# A minibinder against the strands of Cas2

A phenylalanine on a β-strand sits at the centre of this site, offering its ring to both of the helices that the binder lays across it. It belongs to our target, the CRISPR-associated protein Cas2 from Treponema sp.

The target sequence: MFVSIVLEPGSIDSARNIFNLLGHTGFKQIQKSCWENSSLSDADLTSLKKEMDRYTDYYDNIRIYQFPLEGKFVITELKEKKWRRLVLNSAQPKTGTSAGARRPVASKPAARPAAAPRQRPQR

Our starting minibinder, 66 residues long: MLSREEFIKEADEFIEELRKENPELSDELFFILKRYVRSSYGSGISLERAKRKAKEFVEMYKKALQ

Computed backbone of the complex, before any changes:
Amino acid sequence: MFVSIVLEPGSIDSARNIFNLLGHTGFKQIQKSCWENSSLSDADLTSLKKEMDRYTDYYDNIRIYQFPLEGKFVITELKEKKWRRLVLNSAQPKTGTSAGARRPVASKPAARPAAAPRQRPQR
Amino acid sequence: MLSREEFIKEADEFIEELRKENPELSDELFFILKRYVRSSYGSGISLERAKRKAKEFVEMYKKALQ
């Protein structure tokens, strides 16, 4: 899948560690803060996110754009050491605006754990 | 080559129009979409399919923000 990563490192040490990690993972730096990989597997991305969590601190911001050949678009953000995920495509429950629930739940709790379970099996 | 240049030119023009139609979305997003559509050159994905997916991305992203 095509994956693009935008970095806003909070420190020189974070930048160095993440840049090295991306280079060893096969990403190409296309701009100062933008890296891409056109053939990243799901398993490699999962491993990459775990490693990024190890090398980042409260002041680092990372945004990951996933464009699979089939299925859903995904945007994942790390901010204030909290992961949040936004799944685009048919992932939204159309049965409605559950009463009282705000539509962009995944983005509202940016300070919450990533809303990974947000994508209920009804996907 | 002409077809490669034409491919990239058409991809970039499409994303620029998409950006103009969605001024509330970040320049970062459209930069990434441009890279995505260009990456379809020489792949198994047609330019028209990549353009359609980019437009679909924008539509779904806007819905998710509201």

That central ring is target F67. Binder helix 2 covers it along with target F2, I30 and Y65, while helix 3 continues over target F73, I75, L86 and L88. Every structure and binding effect here comes from computation, and none is measured.

Each mutant is built on the baseline, the best design so far, and compared with it. Replacements always refer to the binder.

## Across both helices

Our first mutant combines R35A in helix 2 with M60V in helix 3, and predicted binding is sharply reduced. R35 lies against target I30 and forms a salt bridge with target E36; alanine gives up both and touches target F2. V60 keeps the methionine's partners, target L88 and N89, but binder A64 loses target L86. The missing charge pair is a plausible cost, though it isn't isolated.

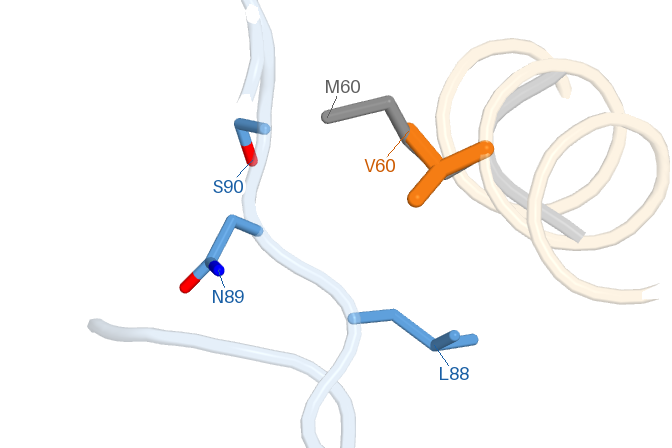
M60V beside target L88, N89 and S90, with the old binder superimposed on the new pose; old side chains are gray, new ones orange and target residues blue. These views use one predicted model apiece and draw its polar contacts as dashes; a bond that most other predictions lack is treated as absent in the text.

Next come F31Y and L33K in helix 2, with K63M in helix 3. The modelled interaction gets much weaker, and no reliable pose emerges. In the baseline, F31 rests on target I30, Q31 and C34, L33 touches target F67, and K63 only grazes the target. A charged lysine may be a poor substitute for leucine beside that ring.

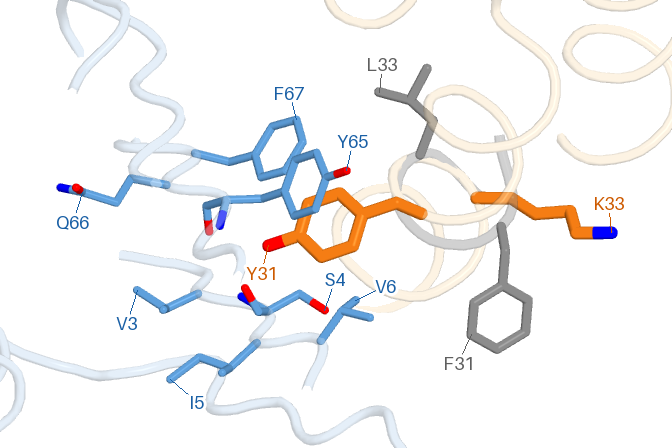
F31Y and L33K overlaid on the baseline pose, near target S4, Y65 and F67.

I32Q, Y36A and K63Y together are expected to reduce affinity greatly, leaving the binder's placement uncertain. On helix 2, I32 covers target S4, Y65 and F67, and Y36 meets target F2 and F67. Making one polar and cutting the other short probably strips cover from the central ring.

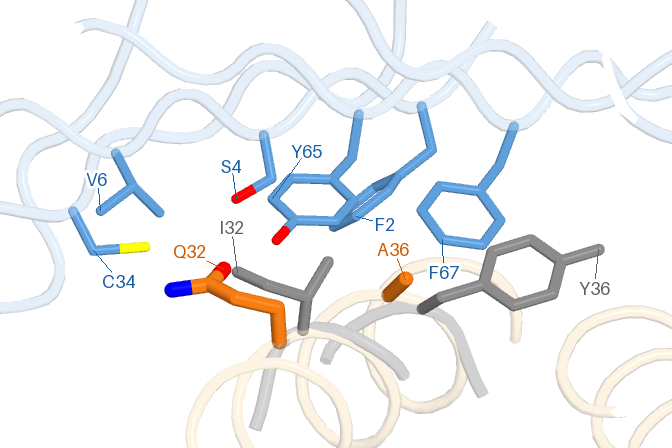
I32Q and Y36A overlaid on the baseline pose, near target F2, Y65 and F67.

With F57I and A64L, both in helix 3, predicted binding is reduced. F57 spans target F67, F73, I75 and L88, whereas isoleucine reaches only F67 and F73. L64 still touches target L86. The pose shifts, and binder K53 trades its contact with target F73 for a hydrogen bond to the backbone of target P68. Isoleucine seems too small for this broad patch.

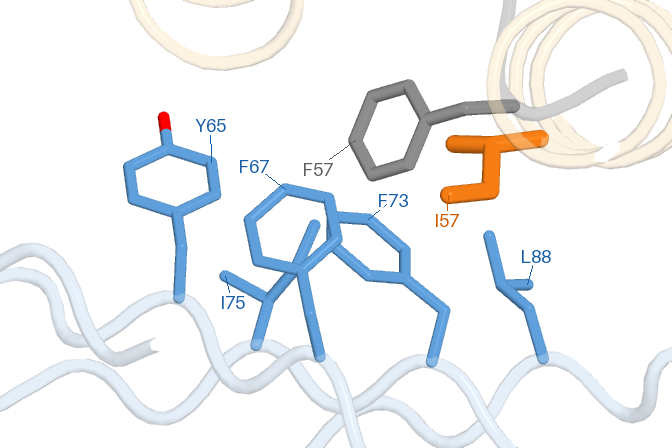
F57I among target F67, F73, I75 and L88.

Back in helix 2, we pair F31H with Y36E. The modelled interaction weakens severely, with no dependable pose. Histidine makes the ring beside target I30 and C34 more polar, and glutamate brings a charge toward target F2 and F67. Both plausibly prefer water to these surfaces.

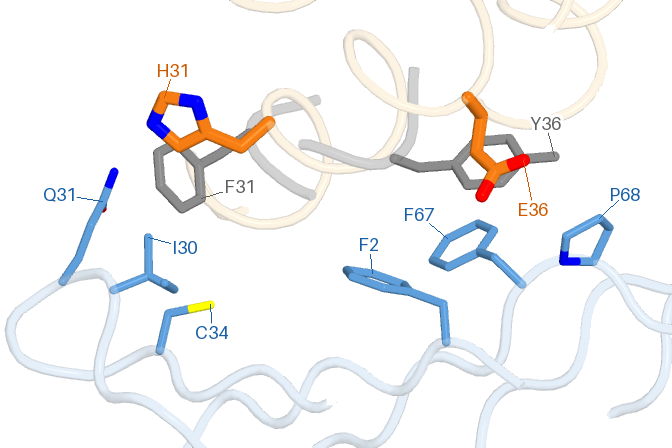
Y36E and F31H with target F2, I30, C34 and F67.

## The aromatic patch and its margins

E28D and L29H in helix 2, together with F57Y, are expected to cause a large loss of affinity. The binder has no clear placement. Baseline E28 touches target V6, forms a salt bridge with target R63 and hydrogen bonds to target Y65, which L29 also contacts. Aspartate may fall short of those partners, while the new hydroxyl at 57 would enter a nonpolar patch.

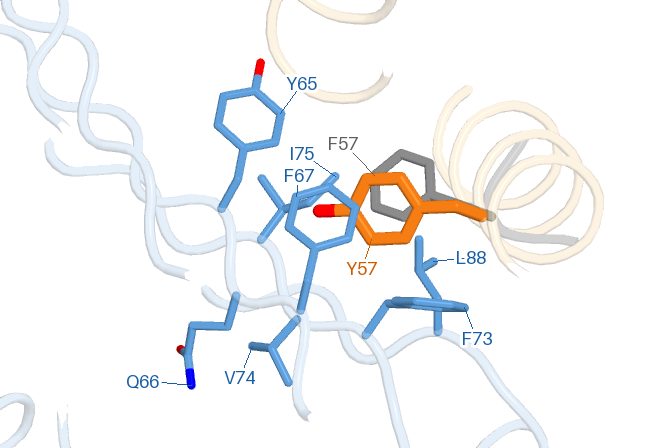
F57Y overlaid on the baseline pose, near target F67, F73 and I75.

Now take K53Q, Y61E and A64V, all along helix 3. Predicted binding drops steeply, and the pose is unresolved. K53 normally leans on target F73, Y61 on target I75, L86 and L88, and A64 on L86. My main suspect is the glutamate, a charge facing aliphatic side chains.

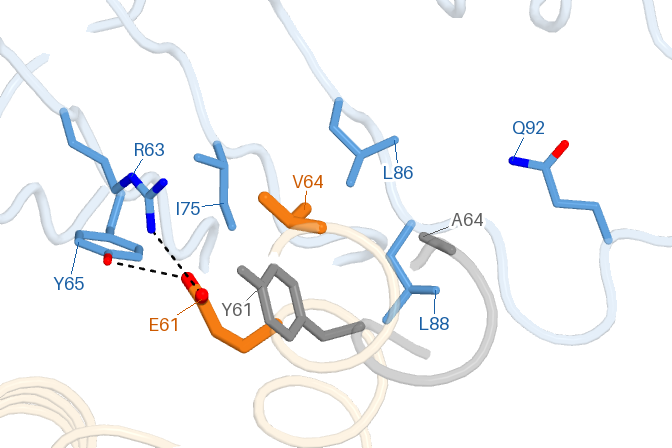
Y61E and A64V with target I75, L86 and L88.

For I32T, E56R and F57Y, the modelled interaction is far weaker, without a convincing pose. E56, in helix 3, has no stable target contact to lose. The other replacements each bring a hydroxyl to a position that touches target F67, and burying an unpaired hydroxyl is generally costly.

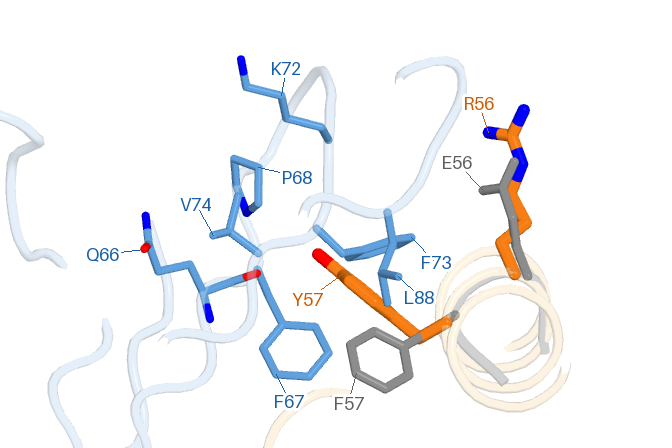
F57Y and E56R overlaid on the baseline pose, near target F67, F73 and L88.

The combination of L29W, F57R and L65F leaves predicted binding greatly reduced and the docking uncertain. Tryptophan adds bulk beside target Y65, and arginine puts a charge where F57 meets the hydrophobic patch. Either could be disruptive. Binder L65, near the end of helix 3, makes no lasting contact in the baseline.

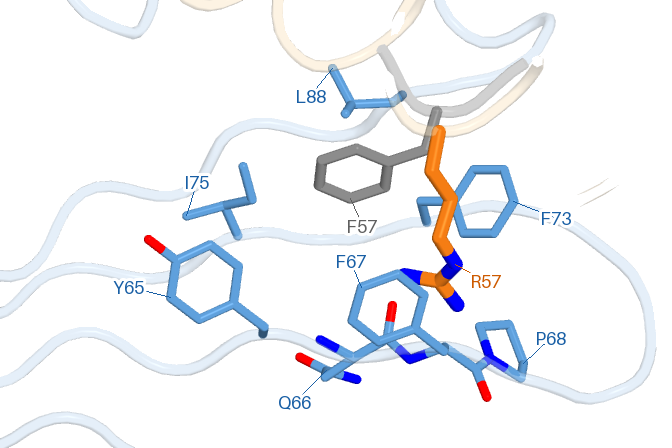
F57R overlaid on the baseline pose, near target F67, F73, I75 and L88.

## Helix 2 and the target loop

Consider L33H with Y36F. This mutant is expected to reduce affinity substantially, and it yields no trustworthy pose. Both original residues touch target F67. Phenylalanine preserves the ring at 36, so the more polar histidine at 33 looks the likelier problem, although we can't separate them here.

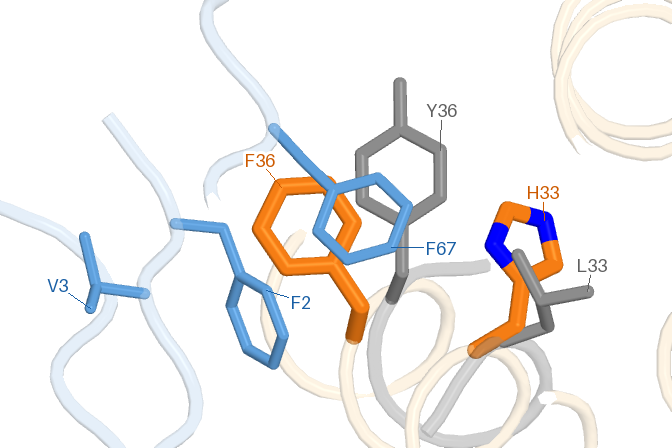
Y36F and L33H overlaid on the baseline pose, near target F2 and F67.

With R35I, Y61F and A64N, the modelled interaction becomes much weaker and the binder finds no settled position. Isoleucine cannot replace the salt bridge to target E36. On helix 3, position 61 loses its hydroxyl and position 64 turns polar beside target L86, so several causes are possible.

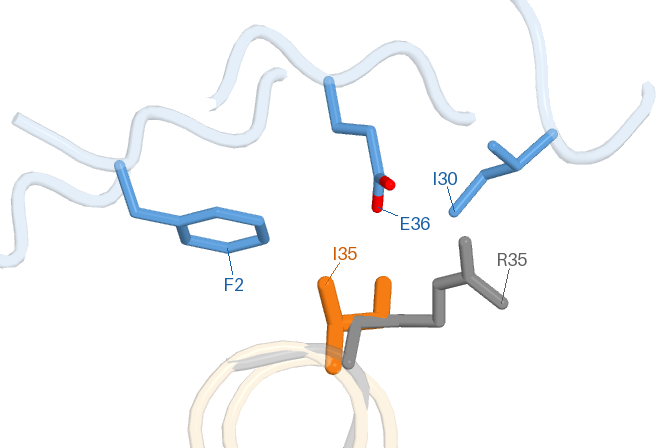
R35I overlaid on the baseline pose, near target F2, I30 and E36.

Next we have I32V and K53R, and predicted binding is improved. The smaller valine keeps target S4, Y65 and F67. Arginine retains the lysine's contact with target F73, adds target E70, and hydrogen bonds to the backbone of target P68 and G71. Its guanidinium group offers several hydrogen bond donors, which plausibly suits this loop. The pose shifts, and binder R35 now packs against target E36 too. Both replacements enter the baseline.

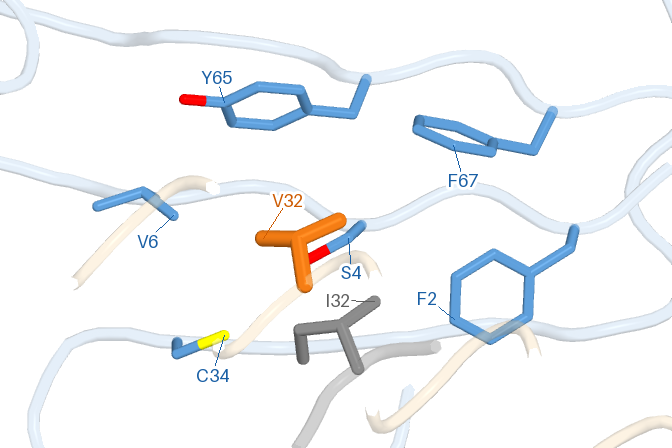
I32V among target S4, Y65 and F67.

On that baseline, V32E, R49Q and R53H are expected to lower affinity drastically, and the pose can't be established. Glutamate puts a charge against target Y65 and F67. On helix 3, glutamine gives up R49's salt bridge to target E70, and histidine probably lacks the reach for the loop backbone.

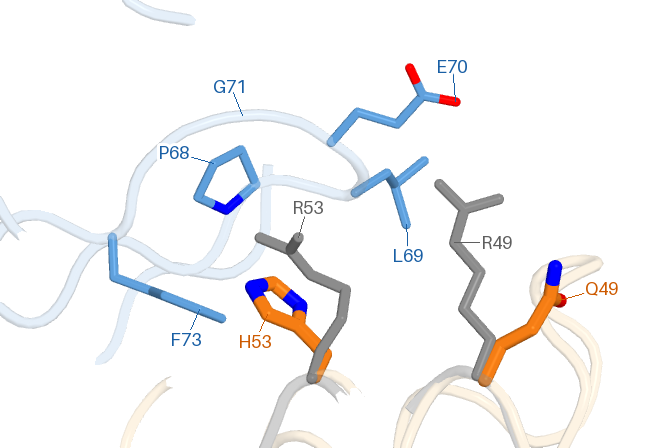
R53H and R49Q overlaid on the baseline pose, near target P68, E70 and G71.

Y36E, S43K and M60A leave the modelled interaction far weaker, with no credible placement. Again a charge replaces the ring facing target F2 and F67. Alanine is unlikely to match M60, which now spans target F73, L88, N89 and S90. S43, in the binder's loop, only brushes target L69.

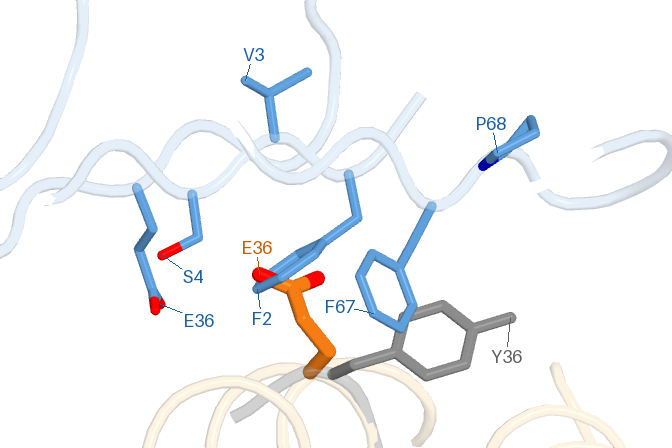
Y36E overlaid on the baseline pose, near target F2, E36 and F67.

## The flanks of the site

When F31Y accompanies R35Q, predicted binding is heavily reduced. The pose shifts, yet Y31 keeps target I30, Q31 and C34. Binder Q35 still touches target F2 and I30, but its salt bridge to target E36 becomes a hydrogen bond. Charge may matter here, though the contacts alone hardly explain so large a loss.

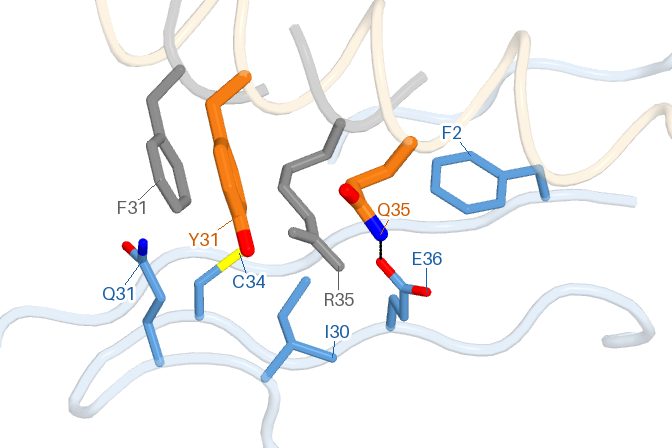
R35Q and F31Y with target F2, I30, C34 and E36.

The mutant carrying F31D, Y36F and R53K is expected to reduce affinity severely. It adopts a different pose, in which D31 has no lasting target contact. F36 leaves target F2 and lies against F67, L69 and G71, while K53 touches only G71 and lacks the arginine's backbone hydrogen bonds. Losing anchors on opposite flanks may let the binder move.

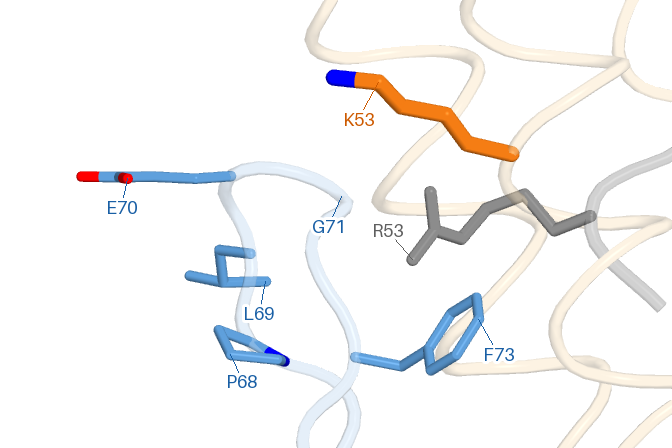
R53K beside target P68, E70, G71 and F73.

Now we combine Y36F, R49K and M60L, and the modelled interaction gets stronger. F36 keeps target F2 and F67 and adds target L69. K49 retains the salt bridge to target E70, though not the arginine's packing. L60 preserves the methionine's contacts, and binder E56 gains target F73. Closer nonpolar packing may be responsible, but no replacement earns the credit alone. All three are kept, and the earlier losses with Y36F evidently depend on its context.

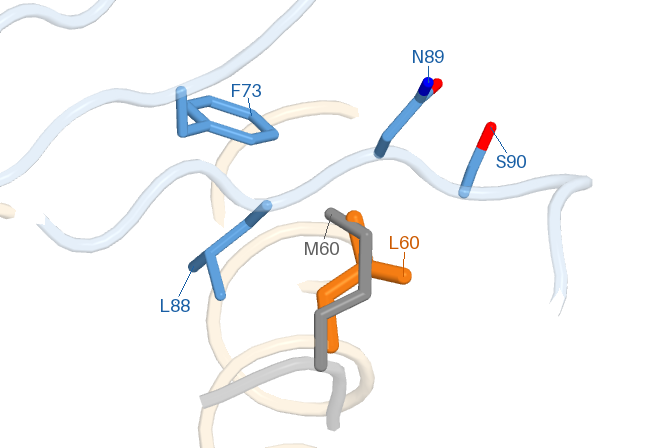
M60L among target F73, L88, N89 and S90.

## What the target wants

The best design overall carries I32V, Y36F, R49K, R53R's arginine in place of the starting lysine, and M60L. Its modelled interface is confident, and its predicted binding is greatly improved over the start.

Its sequence: MLSREEFIKEADEFIEELRKENPELSDELFFVLKRFVRSSYGSGISLEKAKRRAKEFVELYKKALQ

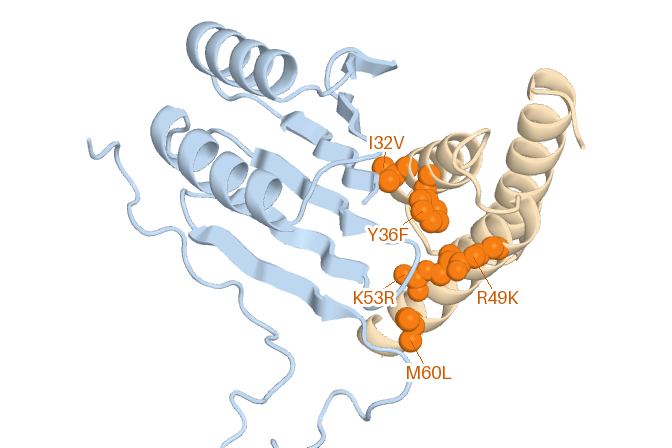
The final complex, with the target pale blue, the binder pale orange and side chains that differ from the start as orange spheres.

The predictions favor a nonpolar core around target F67: binder V32 and L33, with aromatic rings at 36 and 57. On the flanks, they favor F31 against target I30 and C34, and L60 and Y61 over the patch around target L88.

At the rim, they favor long, charged side chains with matching partners. Binder E28 pairs with target R63, R35 with target E36, and lysine or arginine at 49 with target E70, while R53 holds the backbone of the target loop from P68 to G71.

Since replacements always arrive in groups, these preferences are inferences. The predictions argue against charges or new polar groups in the core, shrinking the rings at 31, 36 and 57, and giving up the positive charge at 35.